Researcher: The target is a DUF424 family protein from a Nitrososphaerales archaeon, and the sequence may be one domain of it.
Target sequence: MRCKILSKVHVIVLSKSRFCVKLITSGDIRMANICDADLLNKTISEGNLVIHISPDYFGEEVVDLDEALKIVEETPILNLAGNNIVSKVIEAKYASPRAVREIGCVKFLMVFKFTHTKAQVKKRRRSAKHKEH
Starting binder, a 68-residue minibinder: EYSKSFQELLDLLREAGNSGKISKKAYDIMKKFMIFFFIIYGSDSEDSEEFEELFRELLRFFLNFFQQ

The predicted pose of the binder on its target:
């Protein structure tokens, strides 16, 4: 079955969209794995590819869209699974649509901000300096 | 099957975990992250310019991190 079933539930679900988040910090590494909440524990397949949306990897902490996008903005390494989170990240221009991969009617996107992470840290320090005065 | 460059990154990550430079939990999650990256992007190798650039950035990130 193609991805047509979502259209009738679309309005209600999108107005209350929820996302699962796993935050990982170890030393200088900061990562976030985020998925649409309704994908958690589902298995997605296409041909020989099988992907299980595991709570061990994507987390069980649930956040709204505003918090999910703040995490996306602040986190240098991201793994995103789901049509809602991926579409919103592309709409907000945090990543190129060329990097989106679709497997089994589900969009996936990984983001790496190696050069822009240092610029974001400097912007924060300027704000903290300003507040001290 | 993993490419030579990807296997080298996995080996560096393993050494960082064994040496205590990163925690065991971080090693396990980062290893799964890198394997997930290879599954999602590695099968589209013919239009692979984006894949190679993303892979090079990931490799550069981990090498810079572990060389401290």
């Amino acid at each position: 079955m193609r991805c047509k079933i979502l259209s009738k539930v679309h309005v209600i679900v999108l107005s209350k969209s929820r996302f699962c988040v796993k935050l990982i910090t170890s030393g200088d590494i900061r990562m976030a794995n985020i998925c649409d909440a309704d994908l958690l524990n589902k298995t997605i397949s296409e041909g020989n590819l099988v992907i299980h949306i595991s709570p061990d990897y994507f987390g069980e902490e649930v956040v709204d869209l505003d918090e999910a996008l703040k995490i996306v903005e602040e986190t240098p390494i991201l793994n995103l699974a789901g049509n809602n989170i991926v579409s919103k990240v592309i709409e907000a221009k945090y990543a190129s649509p060329r990097a989106v991969r679709e497997i089994g009617c589900v969009k996936f996107l990984m983001v790496f901000k190696f050069t822009h992470t240092k610029a974001q840290v400097k912007k924060r320090r300027r704000s903290a300096k300003h507040k001290e005065h | 099957e993993y490419s030579k460059s990807f296997q080298e990154l996995l080996d560096l990550l393993r050494e960082a975990g064994n040496s205590g430079k990163i925690s065991k939990k971080a090693y396990d999650i980062m290893k799964k992250f890198m394997i997930f990256f290879f599954i999602i992007y590695g099968s589209d190798s013919e239009d692979s310019e984006e894949f190679e650039e993303l892979f090079r950035e990931l490799l550069r990130f981990f090498l810079n991190f572990f060389q401290q």
Every structure here is computed, and every verdict on binding is a prediction drawn from the modelled interface, with no experiment behind it. The first candidate is F to K at position 65, in helix 3. What does it do?

Modeller: The edit is predicted to improve binding, so K65 joins the template. F65 lies against the target's D28 and I29, and K65 keeps only the I29 contact. The binder also shifts: L58 now reaches the target's F114, F62 reaches I77 and F66 reaches S26, while M30 and F33 give up some contacts. A plausible reading is that a long, charged chain suits this rim position, and that the greasy residues nearby make up for the lost aromatic ring.

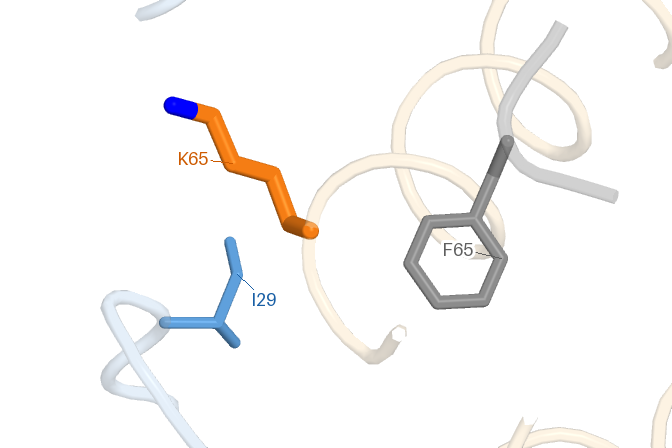
Close-up of F to K at position 65, with the old side chain in gray, the new one in orange and the target's I29 in blue; the old binder is laid onto the new pose. Here and below, any dashes link polar atoms that lie close in one sampled model; a bond that most other predictions lack is treated as absent in the text.

Researcher: Next come two edits in helix 3: E to F at position 50 and F to H at position 66.

Modeller: The modelled interaction gets weaker, and the template is unchanged. In the template, E50 only grazes the target's K123, while F66 sits against S26, I29 and M31. The model offers no reliable placement for either new side chain. Histidine is smaller and more polar than phenylalanine, so it may suit that largely greasy patch less well, but the pair can't be separated.

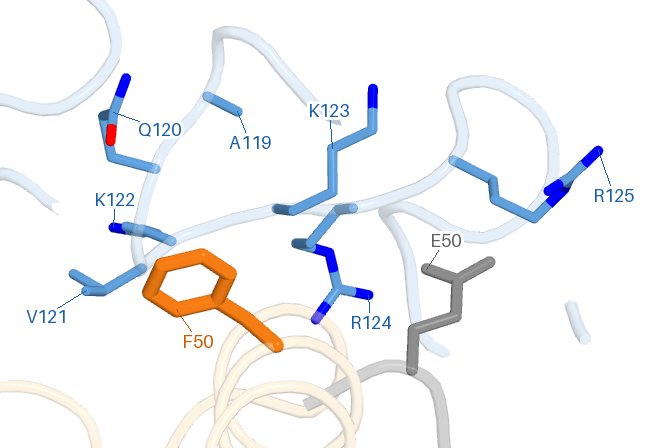
Close-up of E to F at position 50, laid onto the earlier design's pose, with the target's K122, K123 and R124 among the residues drawn.

Researcher: Now D to Y at position 44, in the loop after helix 2, with E to W at position 50.

Modeller: The predicted effect is neutral, and neither edit is kept. D44 forms a salt bridge with the target's R101. Y44 loses that charge pairing but still lies against R101, which may soften the loss. W50 has only a marginal contact with R124. Elsewhere, I22 and M30 gain contacts while F62 and F66 lose some.

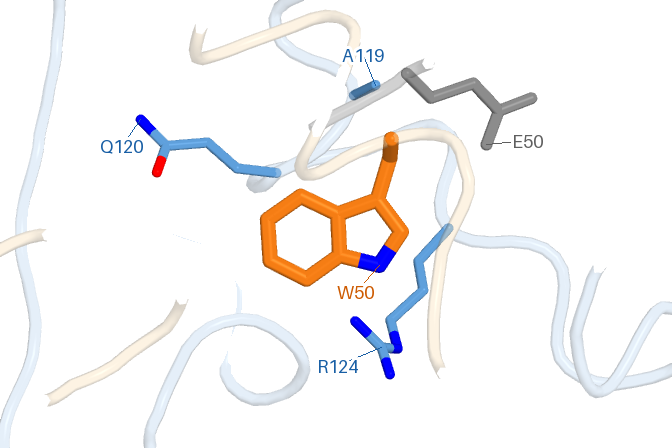
Close-up of E to W at position 50, the old binder laid onto the new pose, with the target's A119, Q120 and R124.

Researcher: What about Y to Q at position 41, near the end of helix 2, together with L to R at position 54 in helix 3?

Modeller: This candidate is predicted to impair binding, so the template stands. The side chain of Y41 hydrogen-bonds to the backbone of the target's A99 and M110 and lies against R101 and M110. L54 merely brushes Q120. Neither replacement gets a dependable position. Glutamine is polar but has no aromatic ring, which may cost contact at 41; the arginine at 54 could equally be to blame.

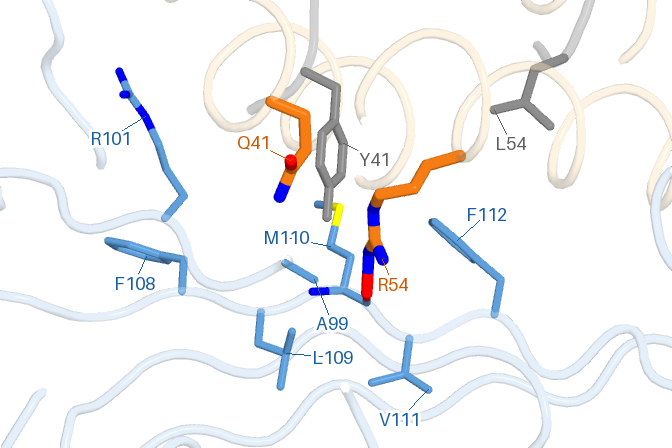
Close-up of Y to Q at position 41 and L to R at position 54, with the target's A99, R101 and M110 among the residues drawn.

Researcher: Position 41 again, this time alone: Y to E.

Modeller: Predicted binding stays about level, and the template keeps its tyrosine. That is surprising on contacts alone, because E41 loses both hydrogen bonds and has only slight contact with the target's A99 and R101. Its negative charge near the positive R101 may compensate in part. I22 and M30 also gain contacts as the pose moves, while I39, F62 and F66 lose some.

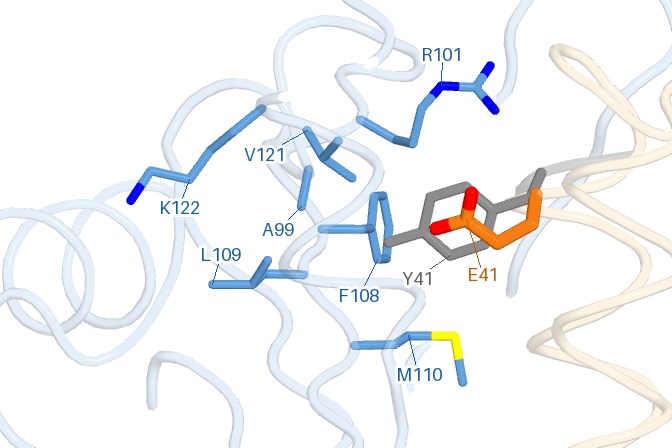
Close-up of Y to E at position 41, with the target's A99, R101 and M110 among the residues drawn.

Researcher: Then I to P at position 40, in helix 2, and F to A at position 66.

Modeller: The pair is predicted to be strongly deleterious, and the template does not change. I40 sits against the target's R101 and F108, and F66 against S26, I29 and M31. Neither new residue is placed with confidence. Proline tends to break a helix, and alanine removes most of a large side chain, so either edit could do harm; their shares are unknown.

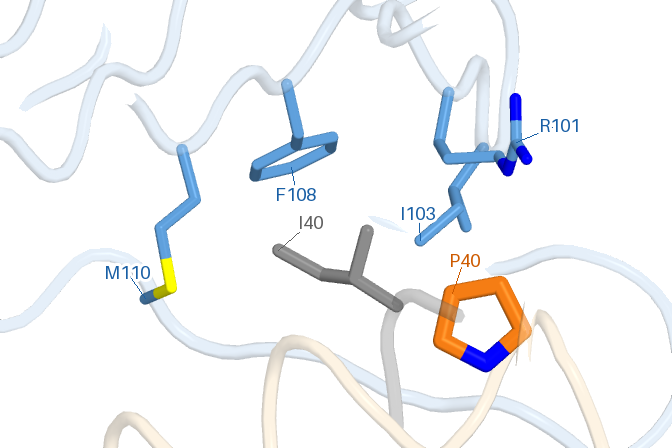
Close-up of I to P at position 40, with the target's R101, I103, F108 and M110.

Researcher: Here is another pair: Y to R at position 41 and F to M at position 61, in helix 3.

Modeller: The predicted effect is negative, and both edits are dropped. Y41 has the backbone hydrogen bonds already described, and F61 lies against the target's I29, I77 and F114. The variant has no trustworthy pose at either site. An arginine at 41 would put positive charge near the target's R101, a likely handicap, though F to M may contribute too.

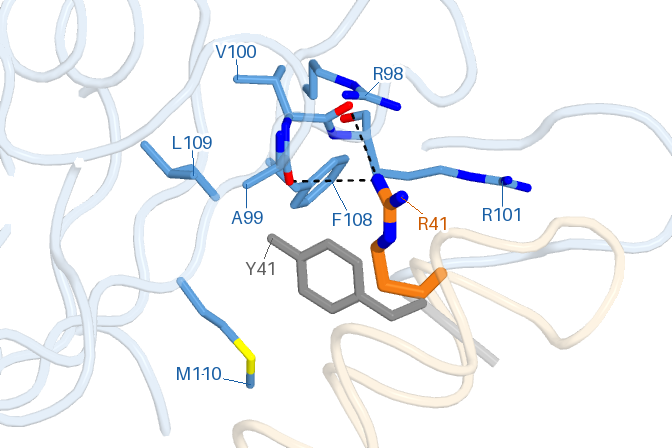
Close-up of Y to R at position 41, with the target's R98, A99, R101 and M110 among the residues drawn.

Researcher: Both edits in the next candidate are in helix 3: F to Y at position 51 and F to E at position 61.

Modeller: The modelled interaction gets stronger, and the template now carries Y51 and E61. Position 51 has no lasting target contact before or after. E61 keeps the contact with the target's F114 but loses I29 and I77. F66 gains D28, and K65 lets go of I29. These contacts don't explain the gain, and the two edits can't be told apart.

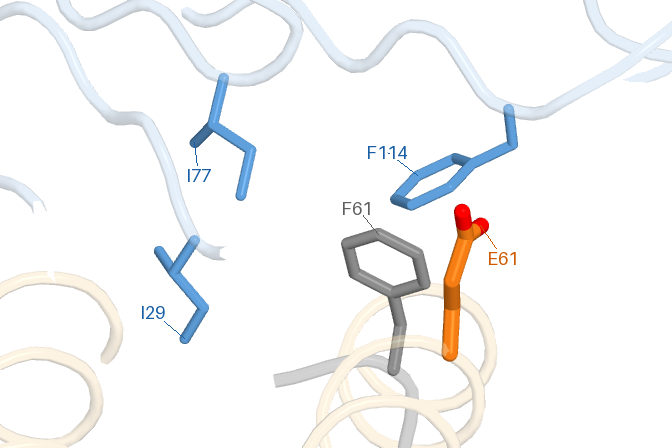
Close-up of F to E at position 61, with the target's I29, I77 and F114.

Researcher: Next is a single small edit in the loop before helix 2: I to V at position 22.

Modeller: It is predicted to be deleterious, so I22 remains. Neither side chain holds a steady contact with the target in these poses. The one recorded change is elsewhere: S43 loses its hydrogen bond to the target's R101. Valine is slightly smaller than isoleucine, but the contacts don't show why that should matter here.

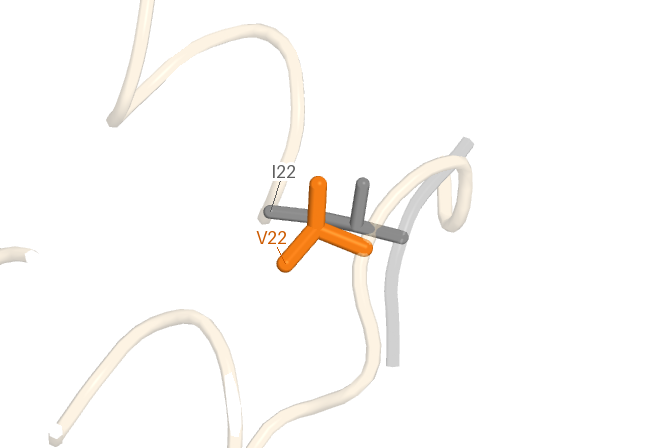
Close-up of I to V at position 22, where no target residue is close enough to be drawn.

Researcher: And L to I at position 59, in helix 3?

Modeller: Predicted binding gets worse, and L59 stays. Again the edited residue has no steady target contact in either form. K32 gains the target's Y57, while S43 loses its bond to R101. The two side chains are equal in size and differ only in shape, so the cause may lie in packing within the binder, which these contacts can't confirm.

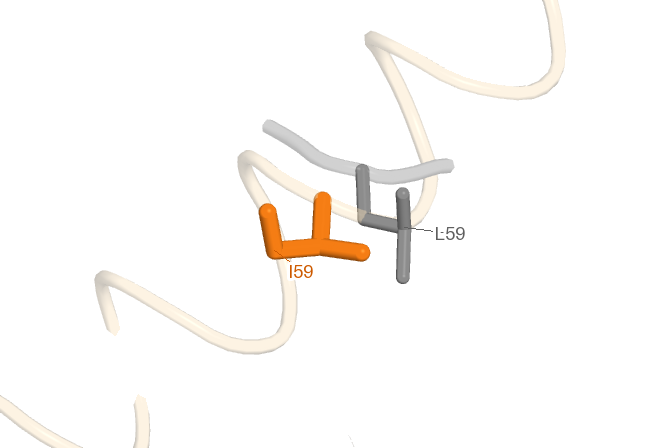
Close-up of L to I at position 59, where no target residue is close enough to be drawn.

Researcher: Try F to L at position 36, in helix 2, with E to N at position 50.

Modeller: This one is expected to bind less well than the template, which is kept. F36 sits among the target's Y57, F58, N79, F108 and M110. L36 holds Y57 and M110 and picks up I51, but loses the other three. Position 50 has no steady contact either way. The smaller, non-aromatic leucine probably fills this pocket less fully, though E to N rides along.

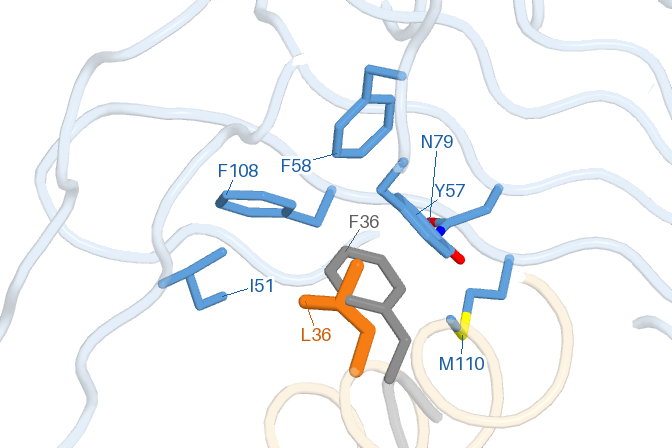
Close-up of F to L at position 36, with the target's I51, Y57, F58, N79, F108 and M110.

Researcher: Now I to A at position 29, in helix 2, and L to D at position 58, in helix 3.

Modeller: Together they are predicted to be beneficial, and A29 and D58 enter the template. A29 still touches the target's I24 and M31, and D58 still lies against F112. Around them, I22 and M30 gain the target's I29, and S23 gains a hydrogen bond to S26. F33 loses F112, and S43 loses R101. The smaller alanine may let the binder settle closer, but the edits are not tested apart.

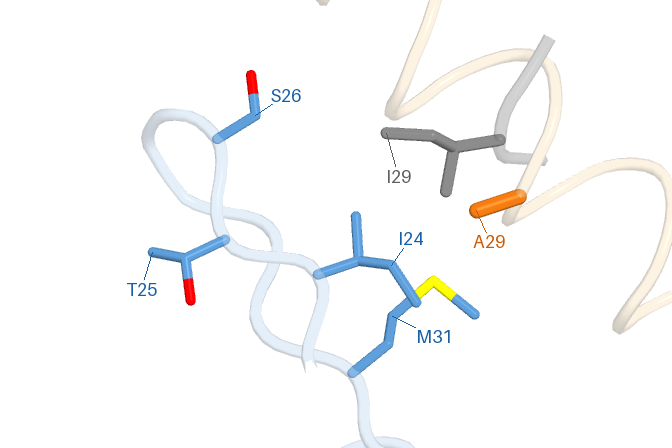
Close-up of I to A at position 29, with the target's I24, T25, S26 and M31.

Researcher: What follows from M to F at position 30, in helix 2, and S to E at position 48, at the start of helix 3?

Modeller: A large predicted loss, so the template holds. M30 lies against the target's I29, M31 and I77; F30 keeps the last two, adds F112 and loses I29. E48 gains a salt bridge with R101, where S48 had only a faint contact. That new charge pairing doesn't rescue the candidate. Phenylalanine's rigid bulk may fit poorly at 30, but the blame can't be assigned.

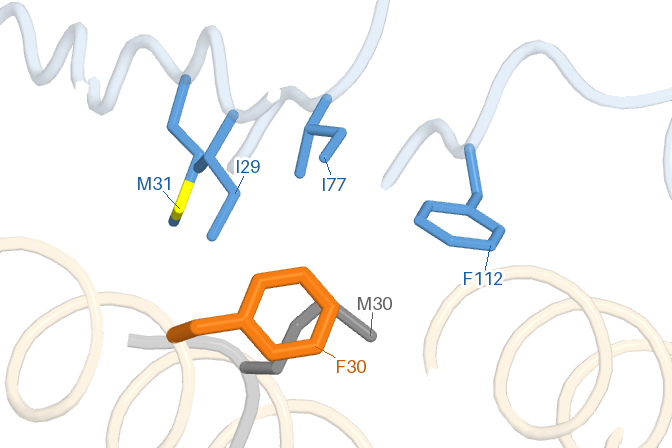
Close-up of M to F at position 30, with the target's I29, M31, I77 and F112.

Researcher: I to V at position 22 comes up again, now on the changed template.

Modeller: The predicted effect is negative here too, and isoleucine stays. This time I22 does touch the target's I29, and V22 does not. M30 also loses I29, F33 trades N79 for F112, and Y51 loses A99. The shorter side chain probably reaches the target less well.

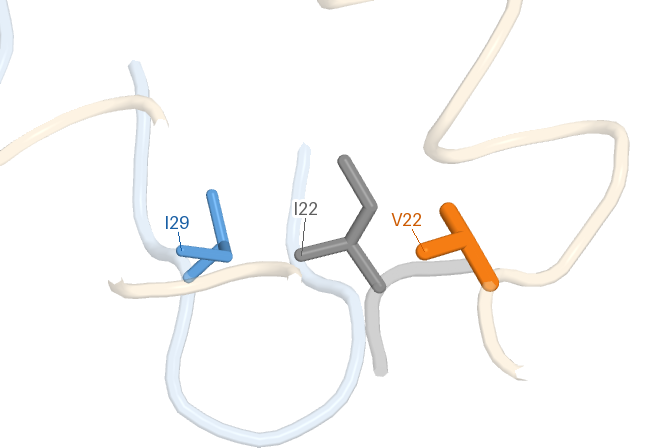
Close-up of I to V at position 22, with the target's I29.

Researcher: Next, I to V at position 39, in helix 2, and E to I at position 61.

Modeller: The model sees no real difference, and neither edit is adopted. I39 skims the target's L49, whereas V39 sits against I51. E61 has no steady contact in this template, and I61 has only a weak one with Q120. Y41 loses its contact with R101. Small gains and losses may simply cancel.

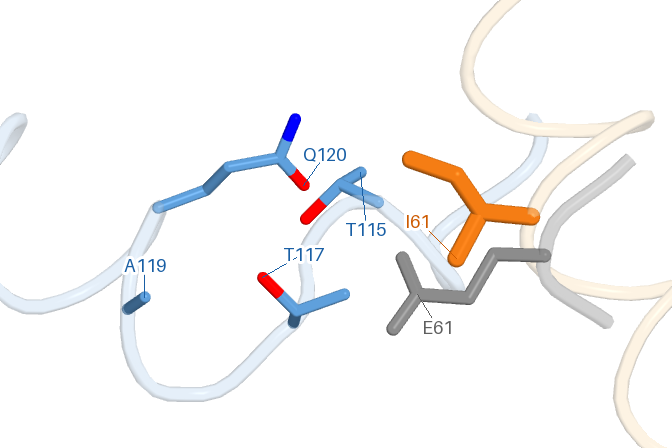
Close-up of E to I at position 61, with the target's T115, T117, A119 and Q120.

Researcher: And F to Y at position 33 with F to H at position 37, both in helix 2?

Modeller: Binding is predicted to improve, and both edits are carried forward. Y33 keeps every contact F33 has, with the target's M31, I77, L78, N79 and M110, and its side chain adds hydrogen bonds to the backbone of L78 and V111. H37 keeps M110. S48 also gains a hydrogen bond to R101. The added hydroxyl at 33 is a likely contributor, though H37 arrives with it.

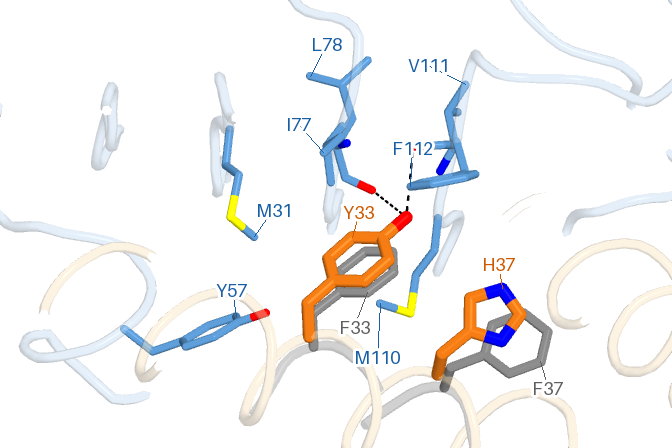
Close-up of F to Y at position 33 and F to H at position 37, with the target's M31, L78, M110 and V111 among the residues drawn.

Researcher: Which design is the best overall?

Modeller: This latest template, predicted to be far better than the start. It carries A29, Y33, H37, Y51, D58, E61 and K65.
Final binder: EYSKSFQELLDLLREAGNSGKISKKAYDAMKKYMIFHFIIYGSDSEDSEEYEELFREDLREFLNKFQQ

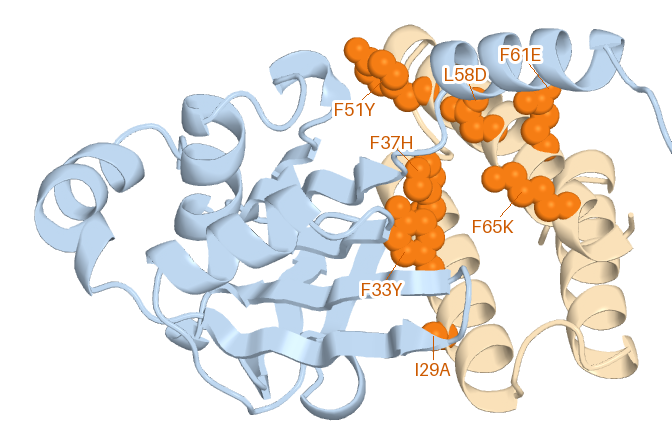
The whole final complex, with the target in pale blue, the binder in pale orange and the side chains that differ from the start as orange spheres.

Researcher: So what does this target want from a binder?

Modeller: The predictions favor a helix 2 with a greasy, partly aromatic face. Position 33 does best as tyrosine, which covers the target's M31, I77 and M110 and also bonds to its backbone. Position 36 seems to want phenylalanine's full size, and position 30 methionine, though the edits there come in pairs. Position 40 holds isoleucine against R101 and F108, and proline is a poor risk inside that helix.

Position 22 gives the firmest lesson: isoleucine outranks valine twice, each time as a lone edit. Leucine at 59 also outranks isoleucine on its own. At 65, lysine alone beats phenylalanine, so the rim needn't be greasy. Phenylalanine at 66 looks worth keeping, since both candidates that replace it do worse, each with a second edit.

Alanine at 29 and aspartate at 58 are favored as a pair. In the final model D58 lies against F112, F114 and T115, and its side chain bonds to the backbone of H116. Near R101, avoid adding positive charge: glutamate at 41 is tolerated, while arginine there appears in a weaker pair. An extra salt bridge is no guarantee either, as E48 shows. Fit along the greasy face seems to come first, with polar groups added where they cost no contact.